Editing a nanobody against the VapC ribonuclease Mb1869c

The target is Mb1869c, a VapC ribonuclease from Mycobacterium bovis. Its site is a largely helical surface, where a nonpolar patch lies beside accessible backbone and several charged side chains, most of them acidic.

Target sequence: MILVDSNIPMYLVGASHPHKLDAQRLLESALSGGERLVTDAEVLQEICHRYVAIKRREAIQPAFDAIIGVVDEVLPIERTDVEHARDALLRYQTLSARDALHIAVMAHHDITRLMSFDRGFDSYPGIKRLA

Starting nanobody sequence: QVQLQESGGGLVQPGGSLRLSCAASGFTLISEKMYWVRQAPEKGLEWVSTIVKFGNFAYYKDSVKGRFTVSRDNAKNTLYLQMNSLKPEDAAQYYCATRIYEGGSFRDYRGQGTQVTVSS

Predicted complex (target, then binder):
Amino acid sequence: MILVDSNIPMYLVGASHPHKLDAQRLLESALSGGERLVTDAEVLQEICHRYVAIKRREAIQPAFDAIIGVVDEVLPIERTDVEHARDALLRYQTLSARDALHIAVMAHHDITRLMSFDRGFDSYPGIKRLA
Amino acid sequence: QVQLQESGGGLVQPGGSLRLSCAASGFTLISEKMYWVRQAPEKGLEWVSTIVKFGNFAYYKDSVKGRFTVSRDNAKNTLYLQMNSLKPEDAAQYYCATRIYEGGSFRDYRGQGTQVTVSS
Repeated sequence: MILVDSNIPMYLVGASHPHKLDAQRLLESALSGGERLVTDAEVLQEICHRYVAIKRREAIQPAFDAIIGVVDEVLPIERTDVEHARDALLRYQTLSARDALHIAVMAHHDITRLMSFDRGFDSYPGIKRLA
Repeated sequence: QVQLQESGGGLVQPGGSLRLSCAASGFTLISEKMYWVRQAPEKGLEWVSTIVKFGNFAYYKDSVKGRFTVSRDNAKNTLYLQMNSLKPEDAAQYYCATRIYEGGSFRDYRGQGTQVTVSS
């Protein structure tokens, strides 16, 4: 089981960039291996937030289509996930709040692999970032 | 009942083309990720292509990129695989497949397959 981060669908639907081809390759490798792909509800909120912030609201739907279309599940965010993310943030100074929340959701569901171009995840033990 | 039925296989010369069809019943085809997989004699199943739910994003095995195209017709609830520039290594039994969430778990469905033979 692999968690798919927000930058994967955003690169897939964006303009030409080396990470566009990298995202395609990562997804093809996972699909070829019969891997279960998941994301979480915070990834969907990240997509909305980022496109609103850069005034590209028209890109929200294509990015949703890309991520929702390829994943088997969208995992919920629960209060206990947010509380575990808080504890991680107090311990690991290099984590962002969003990264810590994804790590908490992954721990909740026994997920150790994540598909992301965000190197911030490399600081957390027990997580393997696929890039 | 979920059923998948492949058709359109046959014998073709190298460099030729075939179009495979997969008729789906018991579910709405656009609502599920759909897969093409293949099996050559004495080999395991090999992933060929995936088309996403609710859209036209598609992913392909490297060896078929640029030669194969997956598509669907929602009105006919039918999946297609257009295979161009066929090579001897493409000869296999081709299956369409899906994974559907039922009763708290995912279940795999696959048709009977259709044979593609490529010979000089």

Every structure and binding outcome here is a prediction drawn from a modelled interface, not a measurement. Residues are numbered sequentially along each chain, not by an antibody scheme.

At the start, the binder's Trp47, Thr50 and Tyr59 gather around target Leu31. In CDR2, Val52 rests on target Gly69 and Val70, while Lys53 hydrogen-bonds to the nearby target backbone. Lys33 in CDR1 and Arg99 in CDR3 form salt bridges with target Asp72. Each step edits the reference, the best design so far, beginning with this one.

Step 1. For Gly55→Val in CDR2 with Phe106→Trp in CDR3, the prediction is greatly impaired binding. Binder position 55, previously without steady contact, now presses on target Asp65 and Ala66, while Trp106 loses the hold phenylalanine had on target Arg36 and Asp72. The pose shifts, and binder Lys33 gives up its hydrogen bond and packing with target Val70. The new contacts appear to come at the expense of existing ones, though neither edit can be blamed alone. The starting design remains the reference.

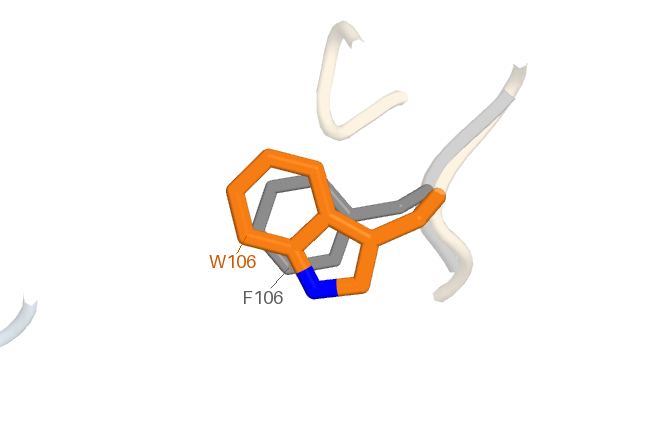
Phe106→Trp is shown with the old side chain gray and the new one orange; target residues, blue in the close-ups, are too distant to appear here. Each close-up shows one of several predicted models, with close polar atoms joined by dashes; the discussion ignores those that don't recur across predictions.

Step 2. Introducing Thr50→Phe and Val52→His into CDR2 sharply decreases predicted affinity. The original small side chains sit against target Leu31, and against Gly69 and Val70, respectively. Rings may be too bulky for those spaces, but the edited binder cannot be placed reliably, so its contacts cannot confirm this. Both edits are dropped.

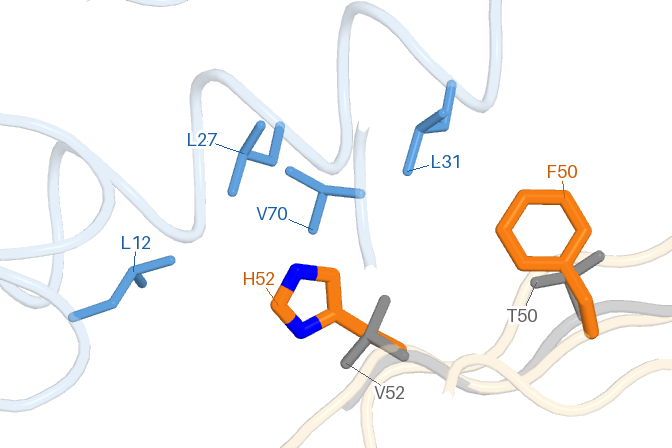
Thr50→Phe and Val52→His are shown with target Leu12, Leu27, Leu31 and Val70.

Step 3. The binder bearing Glu102→Leu and Phe106→Trp in CDR3 is predicted to engage the target more tightly than the reference does. Trp106 lies against target Arg36 and Asp72, as phenylalanine did, and binder position 102 has no stable contact before or after. The larger ring may cover its partners better, or removing a negative charge may suit this acidic site. The contacts do not distinguish these possibilities. Both edits enter the reference.

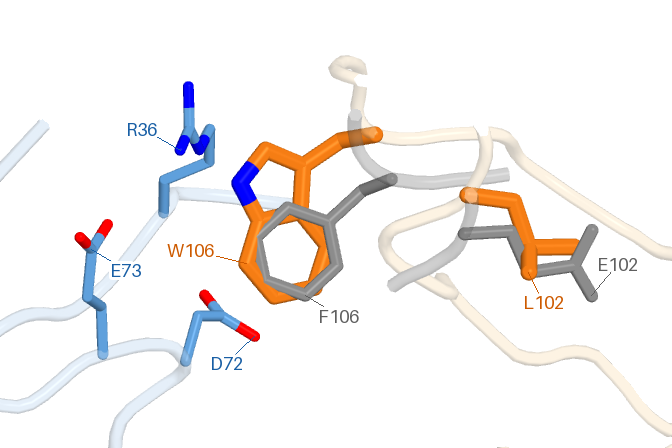
Glu102→Leu and Phe106→Trp are shown with target Arg36, Asp72 and Glu73.

Step 4. What Gly55→Val produces on its own is much weaker predicted binding. Valine again meets target Asp65 and Ala66, where glycine made no lasting contact, and the binder adopts a different pose. Glycine takes little room and permits backbone shapes that valine resists, so in this version of the binder the branched side chain may fit only by displacing the interface. The edit is not kept.

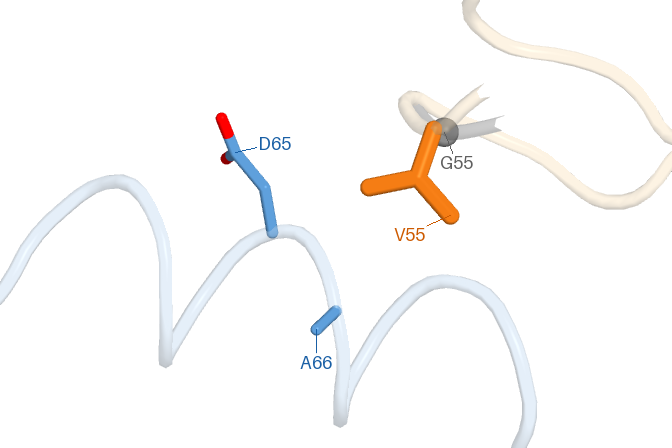
Gly55→Val is shown with target Asp65 and Ala66.

Step 5. Phe57→Ile in CDR2 with Trp106→Phe: probably a neutral change in modelled binding. Ile57 keeps the contact with target Ala66 but no longer reaches Val13. Phe106 covers target Arg36 and Asp72 as tryptophan did, and binder Arg99 is no longer close to the like charge of target Arg36. Smaller nonpolar side chains seem adequate at both edited positions. The reference stays as it is.

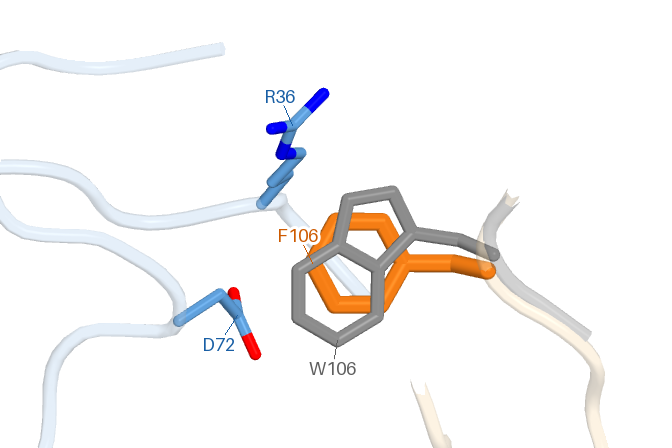
Trp106→Phe is shown with target Arg36 and Asp72.

Step 6. For Lys33→Phe with Arg99→Glu, the model gives severely impaired binding. In the reference, both binder residues pair with target Asp72, and Lys33 also hydrogen-bonds to the backbone of target Val70. Phenylalanine can do neither, and glutamate would face a like charge. That chemistry plausibly explains the loss, although no trustworthy pose emerges to check it against. Neither edit is kept.

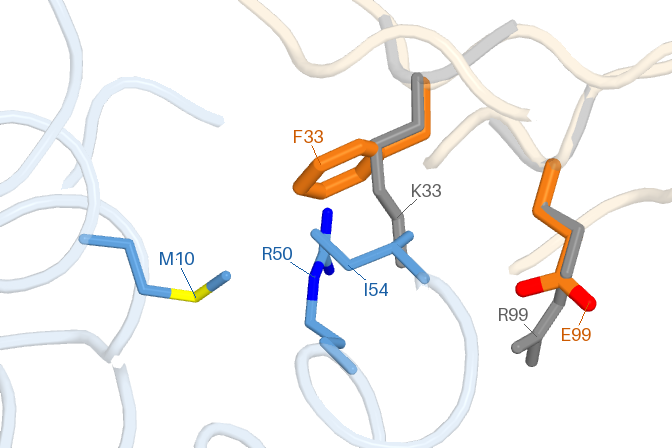
Lys33→Phe and Arg99→Glu are shown with target Met10, Arg50 and Ile54.

Step 7. Introducing Thr50→Val and Phe57→Glu greatly decreases computed affinity. Val50 touches target Leu31 as threonine did, but Glu57 loses the ring's contacts with target Val13 and Ala66. Binder Trp47 also comes away from target Glu28 and Leu31, and binder Val52 from target Val70. A carboxylate is probably ill suited to a nonpolar spot near target Asp65, though the lost threonine hydroxyl could matter too. Both edits are discarded.

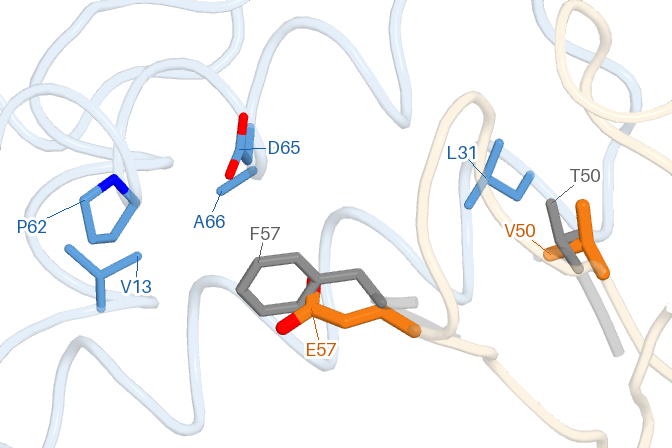
Thr50→Val and Phe57→Glu are shown with target Val13, Leu31, Pro62, Asp65 and Ala66.

Step 8. The binder bearing Thr28→Ile and Glu32→Asn in CDR1 is expected to engage the target far less tightly than the reference does. Neither original residue touches the target consistently, and the edited binder has no dependable placement, so the contacts do not explain the result. An effect on the loop carrying binder Lys33 is one possibility. The reference is unchanged.

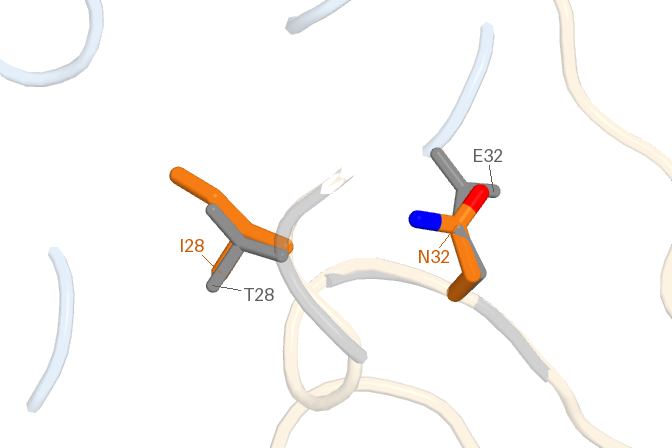
Thr28→Ile and Glu32→Asn are shown, with no target residue near enough to draw.

Step 9. What Phe54→Tyr in CDR2 and Trp106→Phe produce is essentially unaltered predicted binding. Neither ring at binder position 54 settles on the target, and Phe106 retains target Arg36 and Asp72. Elsewhere, target Arg25 gains a salt bridge with binder Asp62 but also comes near the positive binder Lys65, and binder Phe57 leaves target Val13. These small changes may offset one another. The edits are not carried forward.

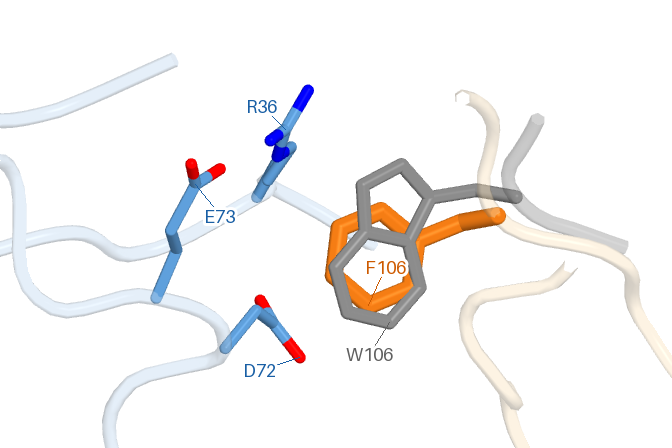
Trp106→Phe is shown with target Arg36, Asp72 and Glu73.

Step 10. Arg99→Asp with Trp106→Asp: a worse binder, by prediction. Binder position 99 loses its salt bridge with target Asp72 and its packing on Arg36, and now only grazes target Gly34. Asp106 keeps none of the ring's steady contacts. New packing around target Leu31 and Ser32 accompanies the loss of binder Phe57's contacts. The likely difficulty is that acids replace a complementary charge and a broad ring beside an acidic target residue. Both edits are dropped.

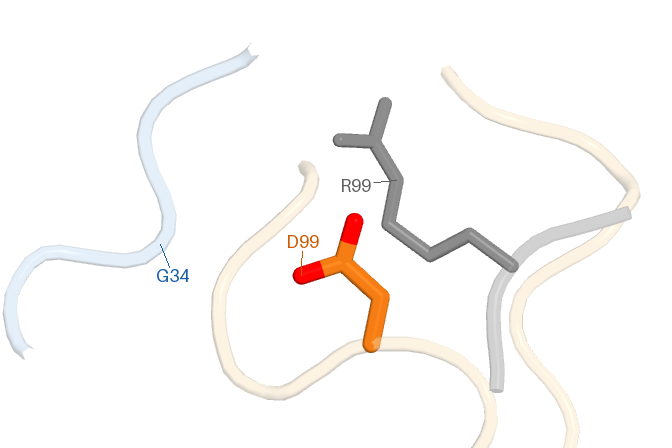
Arg99→Asp is shown with target Gly34.

Step 11. For Thr50→Leu with Trp106→His, the computed result is greatly impaired binding. Leu50 still meets target Leu31, but His106 only brushes target Arg36, Asp72 and Glu73. Binder Val52 loses target Val70, and binder Lys53 loses its backbone hydrogen bond to target Gly69 while gaining packing on Ile68. The longer leucine may lift CDR2, and the smaller, more polar histidine may cover its patch poorly; their shares cannot be separated. The reference stands.

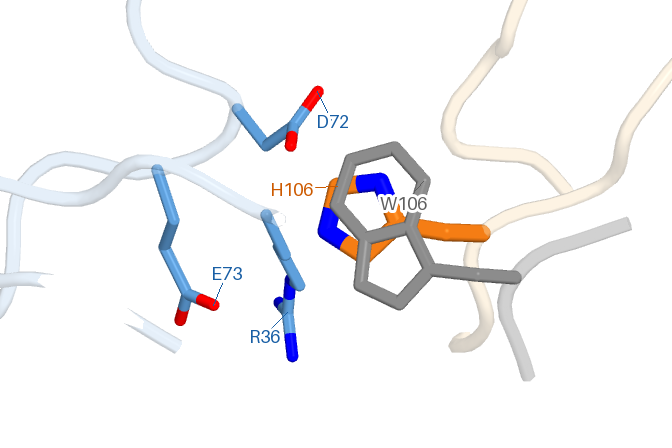
Trp106→His is shown with target Arg36, Asp72 and Glu73.

Step 12. Introducing Phe54→Tyr in CDR2 and Tyr101→Lys in CDR3 increases predicted affinity. Tyr101 had no steady partner, whereas Lys101 forms a salt bridge with target Glu73. Binder position 54 still makes no lasting contact, and binder Tyr59 gains packing on target Val70. Extending the charge pairing along the target's acidic edge is the most direct explanation, but the lysine is not tested alone. Both edits enter the reference.

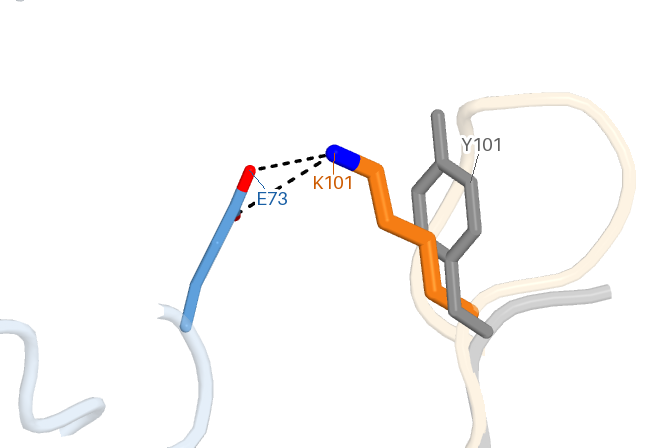
Tyr101→Lys is shown with target Glu73.

Step 13. The binder bearing Trp106→Phe alone engages the target, in the model, about as tightly as the reference does. Either ring rests on target Arg36 and Asp72, and binder Tyr59 loses a contact with target Gln24 at no evident cost. Tryptophan's extra size seems to add little here, which hints that Glu102→Leu contributed in step 3. The reference keeps Trp106.

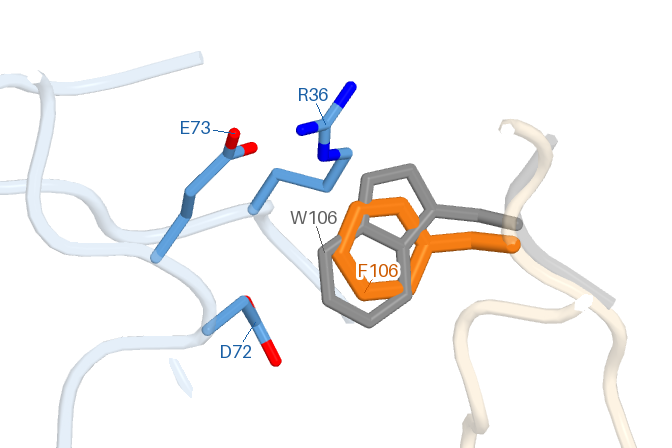
Trp106→Phe is shown beside target Arg36, Asp72 and Glu73.

Step 14. What Phe57→Leu and Trp106→Phe produce is little change in computed binding. Leu57, like isoleucine earlier, keeps target Ala66 and gives up Val13. Phe106 reaches target Glu73 as well as Arg36 and Asp72. Binder Tyr35 gains target Leu31, while binder Tyr59 loses target Gln24 and Val70. The packing appears to be redistributed without net benefit, and neither edit is kept.

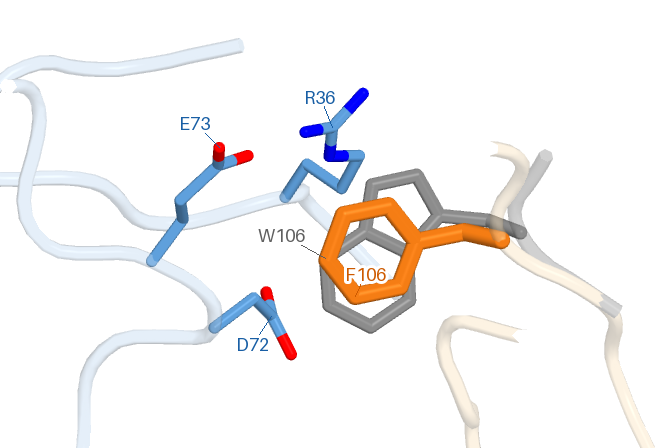
Trp106→Phe is drawn with target Arg36, Asp72 and Glu73.

Step 15. Gly55→Val: probably a slightly better binder, as modelled. Where glycine had no steady contact, valine now rests on target Asp65, without the Ala66 contact or the change of pose seen in steps 1 and 4. Binder Tyr54 gains target Ile68, while binder Phe57 leaves target Ala66 and binder Tyr59 leaves target Val70. This design differs from that of step 4 only by Tyr54 and Lys101, so one or both apparently let the interface accommodate valine. The edit enters the reference.

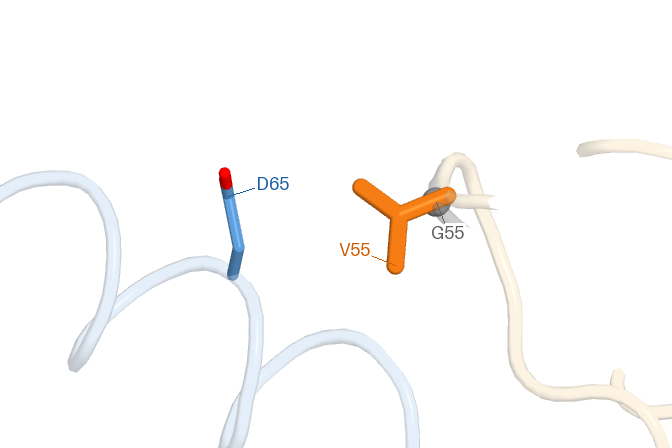
Gly55→Val is shown with target Asp65.

Step 16. For Lys33→Val, the prediction is greatly impaired binding. The short, uncharged valine loses the salt bridge with target Asp72, along with the hydrogen bond and packing at target Val70. The pose shifts, and binder Trp47 separates from target Glu28, Leu31 and Ser32. New CDR2 contacts with target Gln24, Asp65 and Ala66 do not compensate. This isolated edit suggests that Lys33 helps position the whole interface, and the lysine stays.

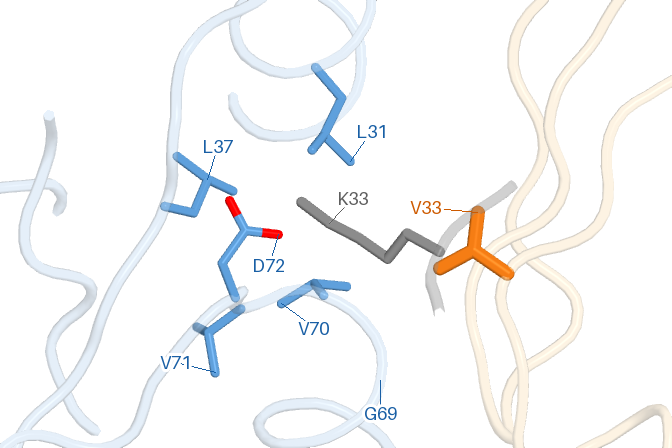
Lys33→Val is shown with target Leu31, Leu37, Gly69, Val70, Val71 and Asp72.

The best design is the reference from step 15, carrying Phe54→Tyr, Gly55→Val, Tyr101→Lys, Glu102→Leu and Phe106→Trp. It is predicted to bind far better than the starting nanobody, and its interface is modelled with confidence.

Final sequence: QVQLQESGGGLVQPGGSLRLSCAASGFTLISEKMYWVRQAPEKGLEWVSTIVKYVNFAYYKDSVKGRFTVSRDNAKNTLYLQMNSLKPEDAAQYYCATRIKLGGSWRDYRGQGTQVTVSS

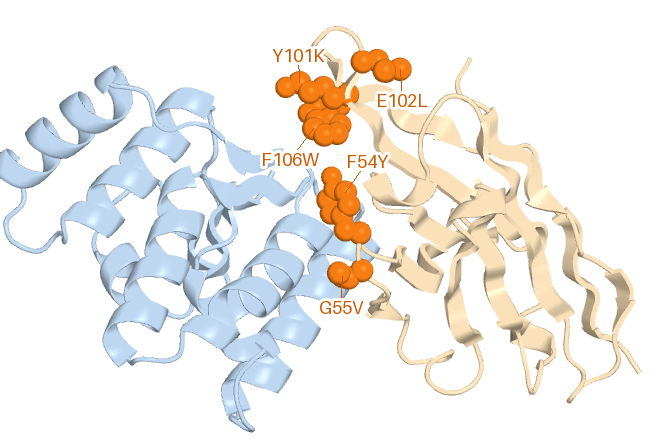
The whole final complex is shown with the target pale blue, the binder pale orange and the side chains that differ from the start as orange spheres.

The predictions favor positive binder side chains facing the target's acidic edge: Lys33 and Arg99 at target Asp72, and Lys101 at target Glu73. The evidence is most direct for Lys33. They also favor tryptophan or phenylalanine at binder position 106, over target Arg36 and Asp72. The best design preserves binder Trp47, Thr50 and Tyr59 around target Leu31, a compact Val52 against target Gly69 and Val70, and Lys53's hydrogen bonds to the target backbone, although binder positions 47, 53 and 59 are never varied. Binder position 57 tolerates phenylalanine, isoleucine or leucine. Valine at 55 helps slightly with Tyr54 and Lys101 present and is costly in the designs lacking them.

The predictions argue against a nonpolar replacement for binder Lys33. On the weaker evidence of paired edits, they also disfavor acids at binder positions 57, 99 and 106, histidine at 52 or 106, nonpolar replacements for Thr50, and Thr28→Ile with Glu32→Asn. Overall, they favor added contacts that leave the existing pose and its charge pairs intact.